# Side-chain requirements of a nanobody designed against nuclear transport factor 2

A loop phenylalanine, set between a proline and a lysine, is the landmark of the site considered here on nuclear transport factor 2. Nearby strands contribute nonpolar and acidic residues, and a helix runs alongside.

The target sequence is: MADQGSQFVTQYYTVFDNDRTQLGRFYTNVSKLSFEGDEFQGPDAIRAKLVGLPFKKVTHVISTVDCQITVDNKLLIAVLGQLKTDDDPPHSFFEIFSIGEENGSFMILNDIFRLSLHTM

The binder, a nanobody (VHH), starts as: QVQLQESGGGLVQAGGSLRLSCAASGITISDHAMAWYRQTPGKQRERIAIISSVGDTVYVDSVKGRFTISRDDAKNTMYLQMNSLIPEDTAVYYCNLERGGLRDKETFWGRGTQVTVSS

Here is the predicted structure of the unmutated complex.
Amino acid sequence: MADQGSQFVTQYYTVFDNDRTQLGRFYTNVSKLSFEGDEFQGPDAIRAKLVGLPFKKVTHVISTVDCQITVDNKLLIAVLGQLKTDDDPPHSFFEIFSIGEENGSFMILNDIFRLSLHTM
Amino acid sequence: QVQLQESGGGLVQAGGSLRLSCAASGITISDHAMAWYRQTPGKQRERIAIISSVGDTVYVDSVKGRFTISRDDAKNTMYLQMNSLIPEDTAVYYCNLERGGLRDKETFWGRGTQVTVSS
């Protein structure tokens, strides 16, 4: 349960940090992303947002992963960490995933990302 | 002043091709993602293609395989090659550029170029 959540997060950020054009496989037509308050729906809109982010290199450094199974049998994951982009100072972030299972594969249904603090 | 100028629109028969250009001034495009949007009357603008600063691309399903976004950083210009055009592609096409970090982004738009596909 907790290791399933940690395994998912590791897989997702590994793909994200290596080639974020491949992230569409994690999202469905009803999936929603909130990124710093902007909203996107479906795998093409979500992938376009993530591909278009203003950095060439990125590393997600995970500090904490919390995971619960919801009453409707979804996986709810909360991630705290630091985002390292290019040569910029790291930024703290949090990301929340709601995960469903479809044909043996975990799929993101909801995704909320924010930089955690203004430390600039 | 950042300015984006689209060109290459016009009237074309179904099955035909057009190549749109977006020339940028007041900014060097090499570090920025750029996108093409289109809009029909009464609807919101739709992003149909994006190209990252490293050349990665994303398309919406309705244009995949028919449209190709590209960039020429030396000419400070983005392109959209549109093949196998259908009447549903009729729209005003807008060039888009985002500048800034993850939080403090600025968005710039061209004035748009009309594409009309006749059957």

Numbering is sequential along each chain and follows no antibody scheme. All structures and outcomes are computed predictions, not laboratory measurements. Each variant is made from, and compared with, the best design so far, called the parent sequence. Mutations always refer to the binder.

## 1. S53->I

Binder S53, in CDR2, only grazes target K56. With S53->I in place, the binder is predicted to bind better, and the variant becomes the parent sequence. The isoleucine lies against target P54, F55 and K56, while binder D31 loses its salt bridge to K56. Covering this loop with a medium-sized nonpolar side chain apparently outweighs the lost charge pair.

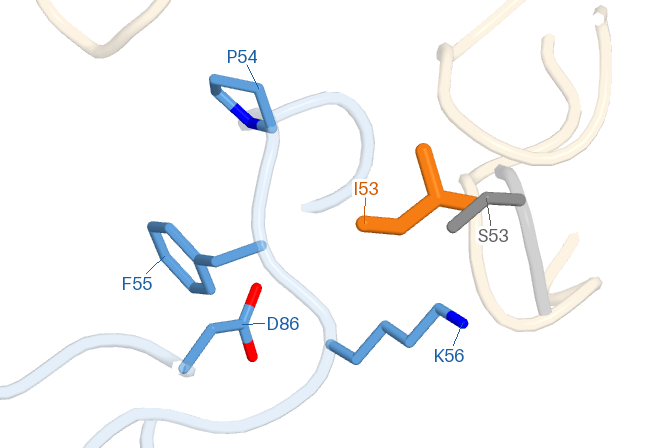
S53->I is shown with the old side chain in gray, the new one in orange, and target P54, F55, K56 and D86 in blue. Only one of the repeated predictions is pictured each time, with dashes for its possible hydrogen bonds; a bond that most other predictions lack is treated as absent in the text.

## 2. R103->P

In CDR3, binder R103 forms a salt bridge with target E36 and rests against L115 and L117. With R103->P, predicted binding weakens sharply. Proline keeps both leucine contacts but loses E36, and binder L102 parts from target L115, although binder K64 gains a salt bridge to target D44. The missing charge and proline's constraint on the backbone may both contribute.

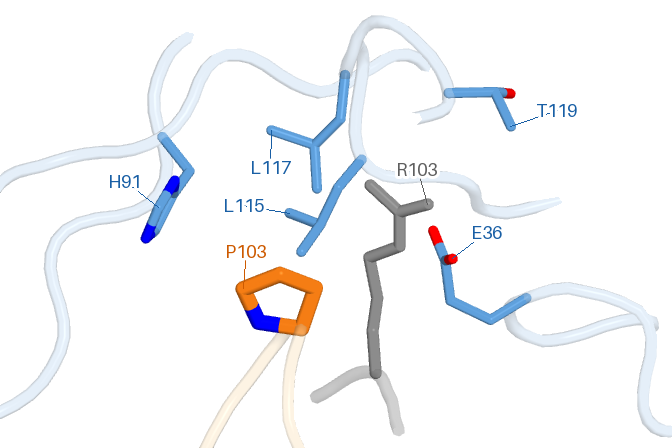
R103->P is shown with target E36, H91, L115, L117 and T119.

## 3. Y59->K

Binder Y59, in CDR2, makes marginal contact with target R47. After Y59->K, the binder is expected to hold on about as tightly as the parent sequence, which is retained. Lysine is just as peripheral, suggesting that this side chain contributes little to the interface.

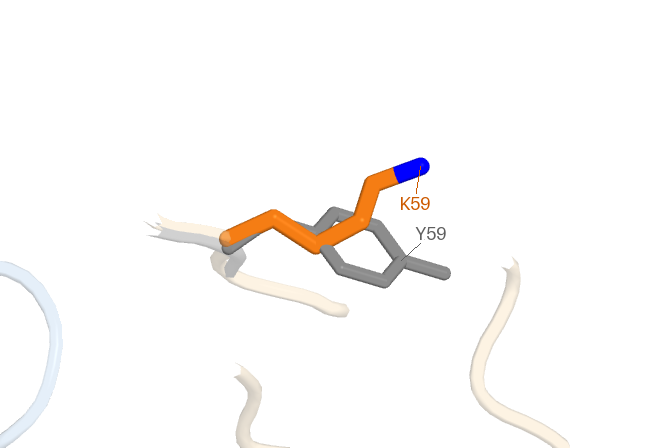
Y59->K is shown with no target residue near enough to draw.

## 4. V58->L + G100->I

Binder V58, in CDR2, sits against target helix residues R47, A48 and V51, while G100 in CDR3 brushes target P54. With both mutations in place, the binder is predicted to bind far worse. The variant cannot be placed reliably on the target, so its contacts offer no explanation. Both side chains grow, and crowding at either is possible.

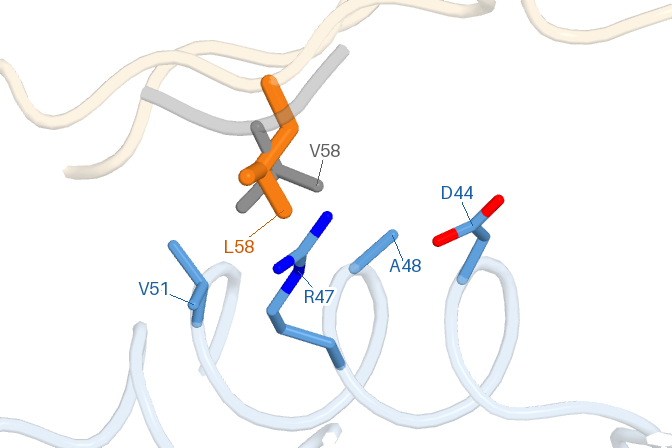
V58->L is shown with target D44, R47, A48 and V51.

## 5. L102->Y + R103->Y

Binder L102, in CDR3, nestles among target F35, L53, P54, F55 and L115, and its neighbor R103 pairs with target E36. With the two tyrosines, modelled binding weakens greatly. No dependable binding geometry emerges. A ring may be too large at position 102, and position 103 loses its charge, but these effects cannot be separated.

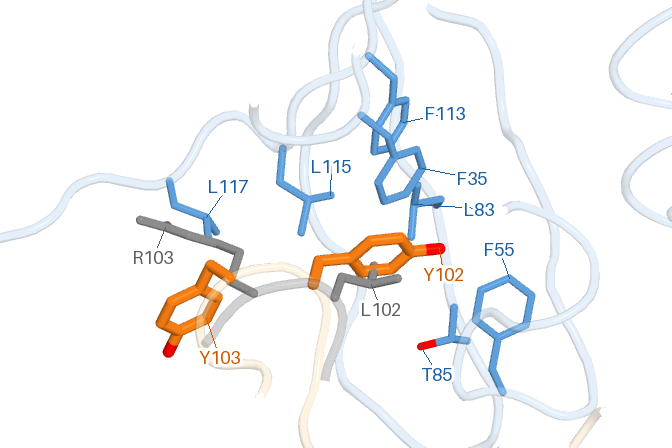
L102->Y + R103->Y is shown with target F35, F55, L83, T85, F113, L115 and L117.

## 6. D56->G

Binder D56, in CDR2, touches target T21 and lies near the similarly charged D19. After D56->G, the binder is predicted to hold on far more loosely than the parent sequence. Glycine scarcely reaches target T21 and V51, and binder L102 loses contact with target F35. Any relief of repulsion seems to count for less than the lost packing or the added flexibility of the loop.

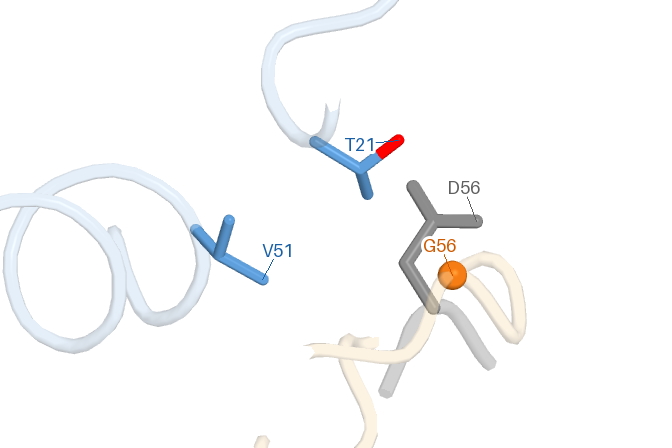
D56->G is shown with target T21 and V51.

## 7. I50->L + G100->K

Binder I50, in CDR2, contacts target A48, and binder G100 lies at the edge of target P54. With this pair in place, the binder is expected to bind much worse. The leucine meets target G52 instead of A48, and the lysine leans on P54. These modest changes do not explain so large a loss or show which mutation causes it.

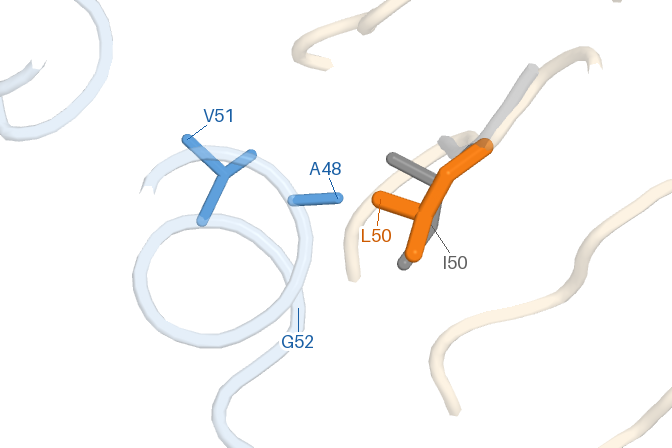
I50->L is shown with target A48, V51 and G52.

## 8. I50->L + L102->I

Binder I50 again starts against target A48, and binder L102 against the nonpolar patch around target F35 and F55. With I50->L + L102->I, predicted binding improves, and both mutations join S53->I in the parent sequence. Binder L50 spans target A48 and G52, while I102 keeps target F35, F55 and L115 but gives up L53 and P54.

Both exchanges alter branching while preserving size and nonpolar character, so a better fit of shape is likely, though neither can be credited alone. The presence of L50 here also points to G100->K as the likelier liability in variant 7.

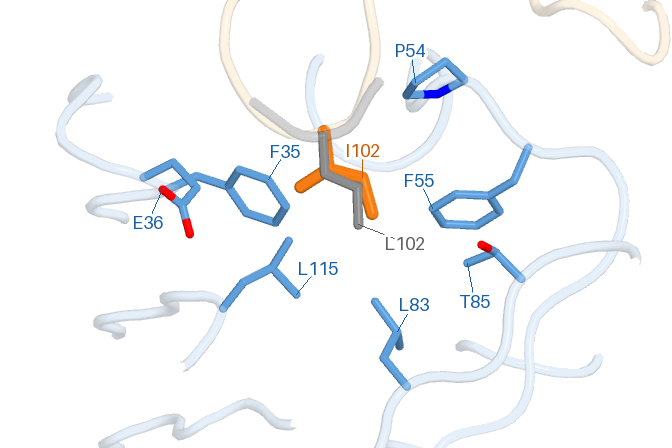
L102->I is shown with target F35, E36, P54, F55, L83, T85 and L115.

## 9. I53->D

Binder I53 covers target P54, F55 and K56. After I53->D, the modelled binder holds on much more loosely than the parent sequence. Both the new aspartate and binder D31 form salt bridges with target K56, and binder D56 is no longer close to target D19, yet the packing against P54 and F55 disappears. Nonpolar coverage of this loop appears to be worth more than charge pairs, for which water competes.

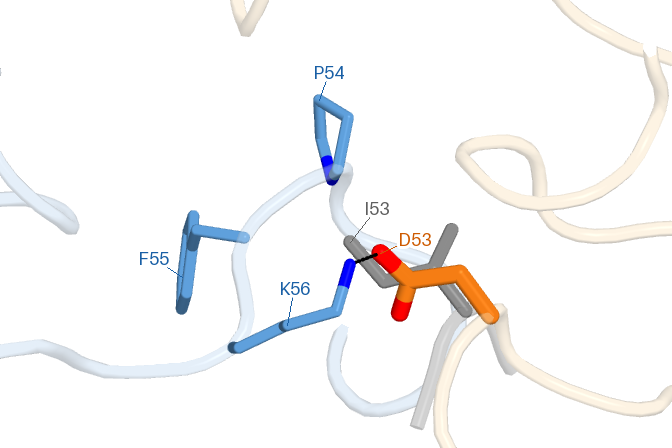
I53->D is shown with target P54, F55 and K56.

## 10. I53->Y

The same isoleucine, lying across target P54, F55 and K56, is now exchanged for an aromatic residue. With I53->Y in place, the binder is predicted to bind far worse. Its position on the target is uncertain, leaving no new contacts to interpret. The long, rigid tyrosine may not fit where the more compact isoleucine does.

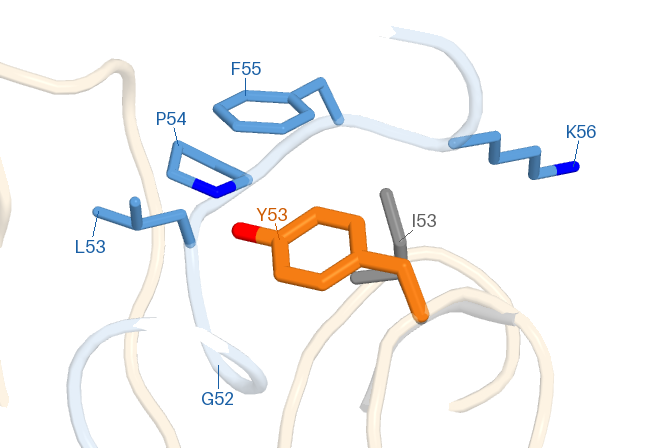
I53->Y is shown with target G52, L53, P54, F55 and K56.

## 11. S52->A + V54->I

Within CDR2, binder S52 contacts target V51 and binder V54 contacts target K56. With S52->A + V54->I, computed binding weakens markedly. Both contacts persist, the isoleucine also reaches target R20, and binder D56 gains a salt bridge to target R47 and a contact with V51. However, binder A33 and L50 lose target G52, and the binder's own R47 loses target A48. This suggests an unfavorable shift against the helix, which either mutation could produce.

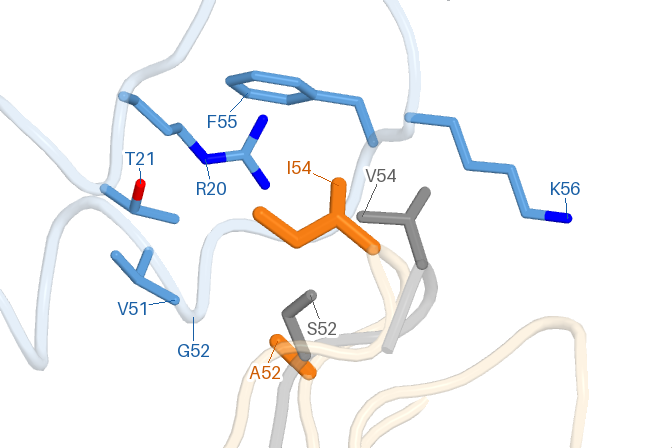
S52->A + V54->I is shown with target R20, T21, V51, G52, F55 and K56.

## 12. L50->I + G101->M

Binder L50 bridges target A48 and G52, while G101 in CDR3 only skims target P54. After these mutations, the binder is expected to hold on far more loosely than the parent sequence. It adopts no trustworthy orientation on the target. Because earlier designs accommodate isoleucine at position 50, suspicion falls on the methionine, which may crowd or reshape CDR3, although it is not tested alone.

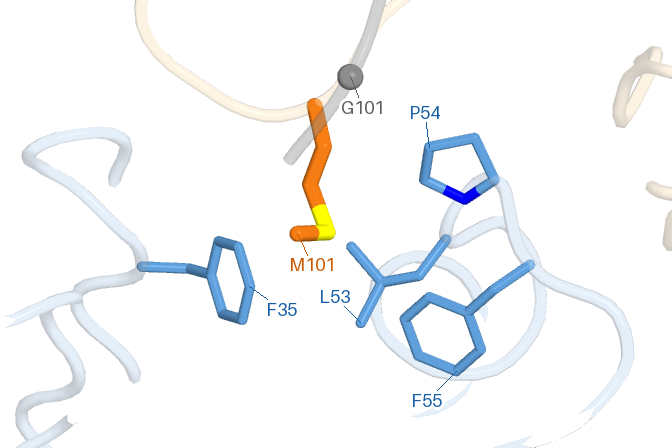
G101->M is shown with target F35, L53, P54 and F55.

## 13. I102->T

Binder I102 sits against target F35, F55 and L115. With I102->T in place, the binder is predicted to bind much worse. Threonine touches target F35 and E36 but no longer F55 or L115. It branches like isoleucine yet is shorter and carries a hydroxyl, so it probably covers too little of this hydrophobic patch and is more costly to bury.

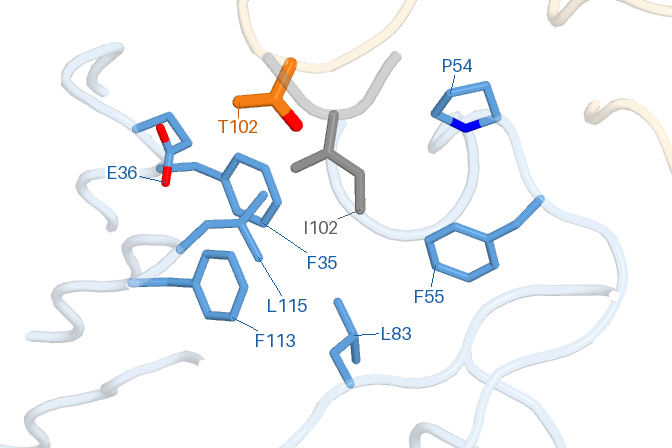
I102->T is shown with target F35, E36, P54, F55, L83, F113 and L115.

## 14. V58->S

Binder V58 meets the target helix at R47, A48 and V51. With V58->S, predicted binding weakens severely. The resulting complex is too uncertain for contacts to be assigned, but the single mutation shows that this position matters. A small polar serine presumably cannot replace the nonpolar surface that valine presents to the helix.

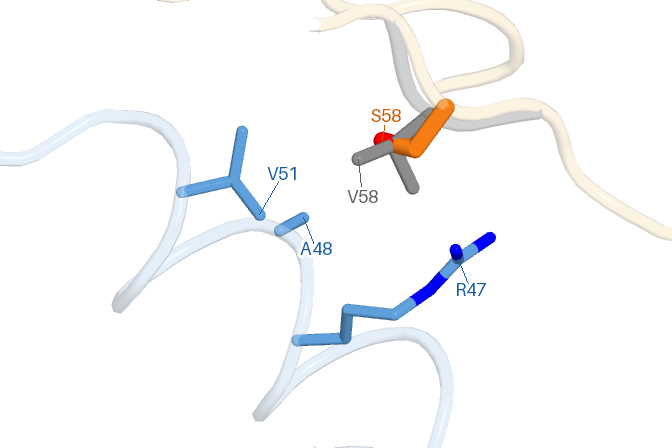
V58->S is shown overlaid on the pose of the parent sequence, with target R47, A48 and V51.

## 15. G100->R

Binder G100 has only glancing contact with target P54. After G100->R, the binder is predicted to hold on far more loosely than the parent sequence. No well-defined complex results. Together with the isoleucine and lysine variants, this suggests that the position lacks room for a large side chain or needs a backbone conformation that glycine adopts most easily.

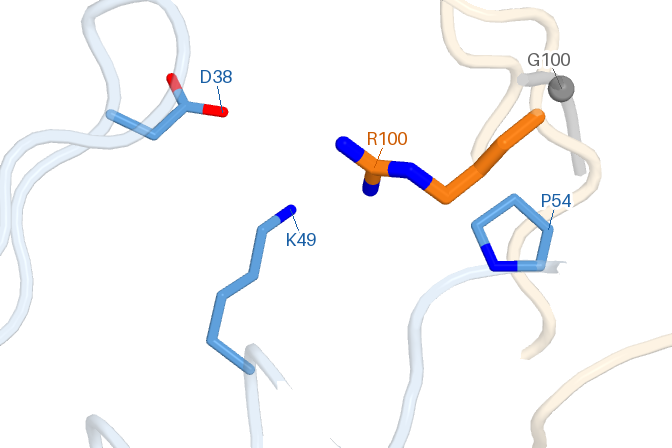
G100->R is shown with target D38, K49 and P54.

## 16. Y59->E + R103->I

Binder Y59 hardly reaches target R47, whereas binder R103 now contacts target L117 and keeps its salt bridge to E36. With both mutations in place, the binder is expected to bind worse. The glutamate finds no consistent partner, and the isoleucine lies against target E36, L115 and L117 with no charge to offer.

Elsewhere, binder L50 gains target V51, binder I102 gains target P54, and binder D61 forms a backbone hydrogen bond with target D44. These additions may partly offset the lost salt bridge, which is the likelier cause of the decline, though an effect of Y59->E cannot be excluded.

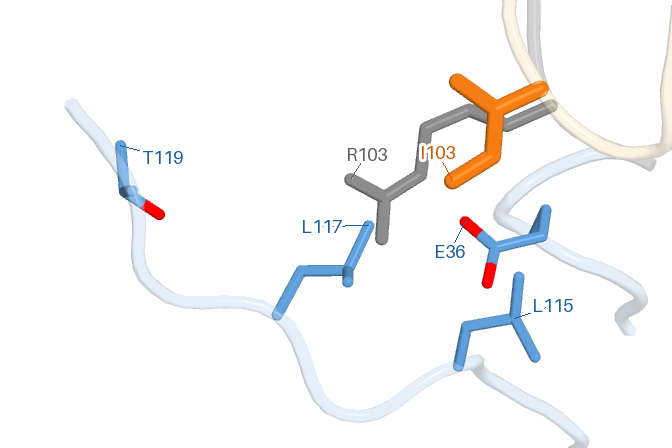
R103->I is shown with target E36, L115, L117 and T119.

## 17. V58->Y + R103->N

Binder V58 rests on target R47, A48 and V51, and binder R103 engages target E36 and L117. With V58->Y + R103->N, modelled binding weakens greatly. The binder's placement is unresolved. Tyrosine may crowd the helix and asparagine cannot form a salt bridge, so either or both could be responsible.

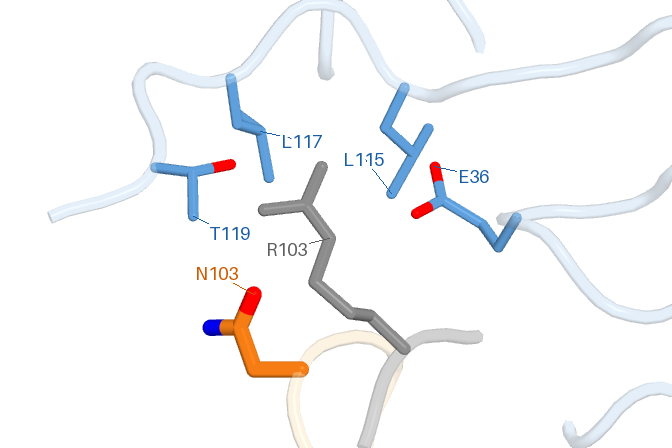
R103->N is shown overlaid on the pose of the parent sequence, with target E36, L115, L117 and T119.

## 18. I53->V + D56->G

Binder I53 spans target P54, F55 and K56, while binder D56 touches target T21 near D19. After both mutations, the binder is predicted to hold on much more loosely than the parent sequence. Valine keeps F55 and K56 but loses P54, and glycine only brushes target T21 and V51. Binder D31 regains its salt bridge to target K56, and binder L50 reaches target V51. Since D56->G alone is very costly in variant 6, it could account for the result, leaving the effect of valine unknown.

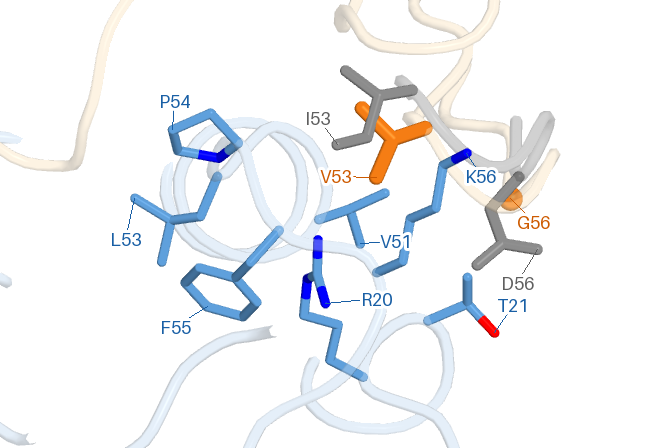
I53->V + D56->G is shown with target R20, T21, V51, L53, P54, F55 and K56.

## The resulting design and the preferences of the site

The best design overall is variant 8, which carries I50->L + S53->I + L102->I. It is predicted to bind far better than the starting design, and its interface is modelled with moderate confidence.

Its sequence is: QVQLQESGGGLVQAGGSLRLSCAASGITISDHAMAWYRQTPGKQRERIALISIVGDTVYVDSVKGRFTISRDDAKNTMYLQMNSLIPEDTAVYYCNLERGGIRDKETFWGRGTQVTVSS

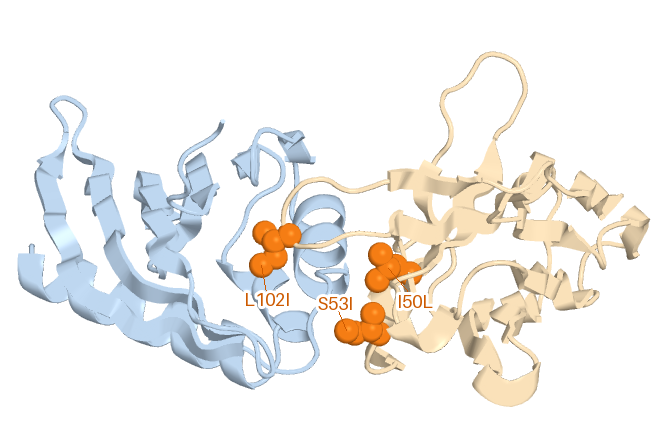
The whole final complex is shown with the target in pale blue, the binder in pale orange, and the side chains that differ from the start as orange spheres.

The predictions favor medium-sized aliphatic side chains against three surfaces of the target. Binder I53 covers the target loop from P54 to K56, and binder I102 occupies the patch of target F35, F55 and L115. Binder L50 and V58 lie along the helix between target R47 and G52. The benefit of L50 and I102 is seen only as a pair.

Around this core, the predictions favor keeping binder R103 paired with target E36, and binder D56 against target T21 despite the nearby like charge. They also favor glycine at binder position 100 and, on the less direct evidence of paired mutations, binder G101, S52 and V54. Binder position 59 tolerates lysine without gain.

The changes to avoid are small polar residues at binder positions 53, 58 and 102, tyrosine at 53, and large side chains in place of the glycines at 100 and probably 101. Extra bulk at 58 and 102 is also suspect, though tested only in combination. In these predictions, a new salt bridge does not make up for the loss of well-fitted nonpolar contact.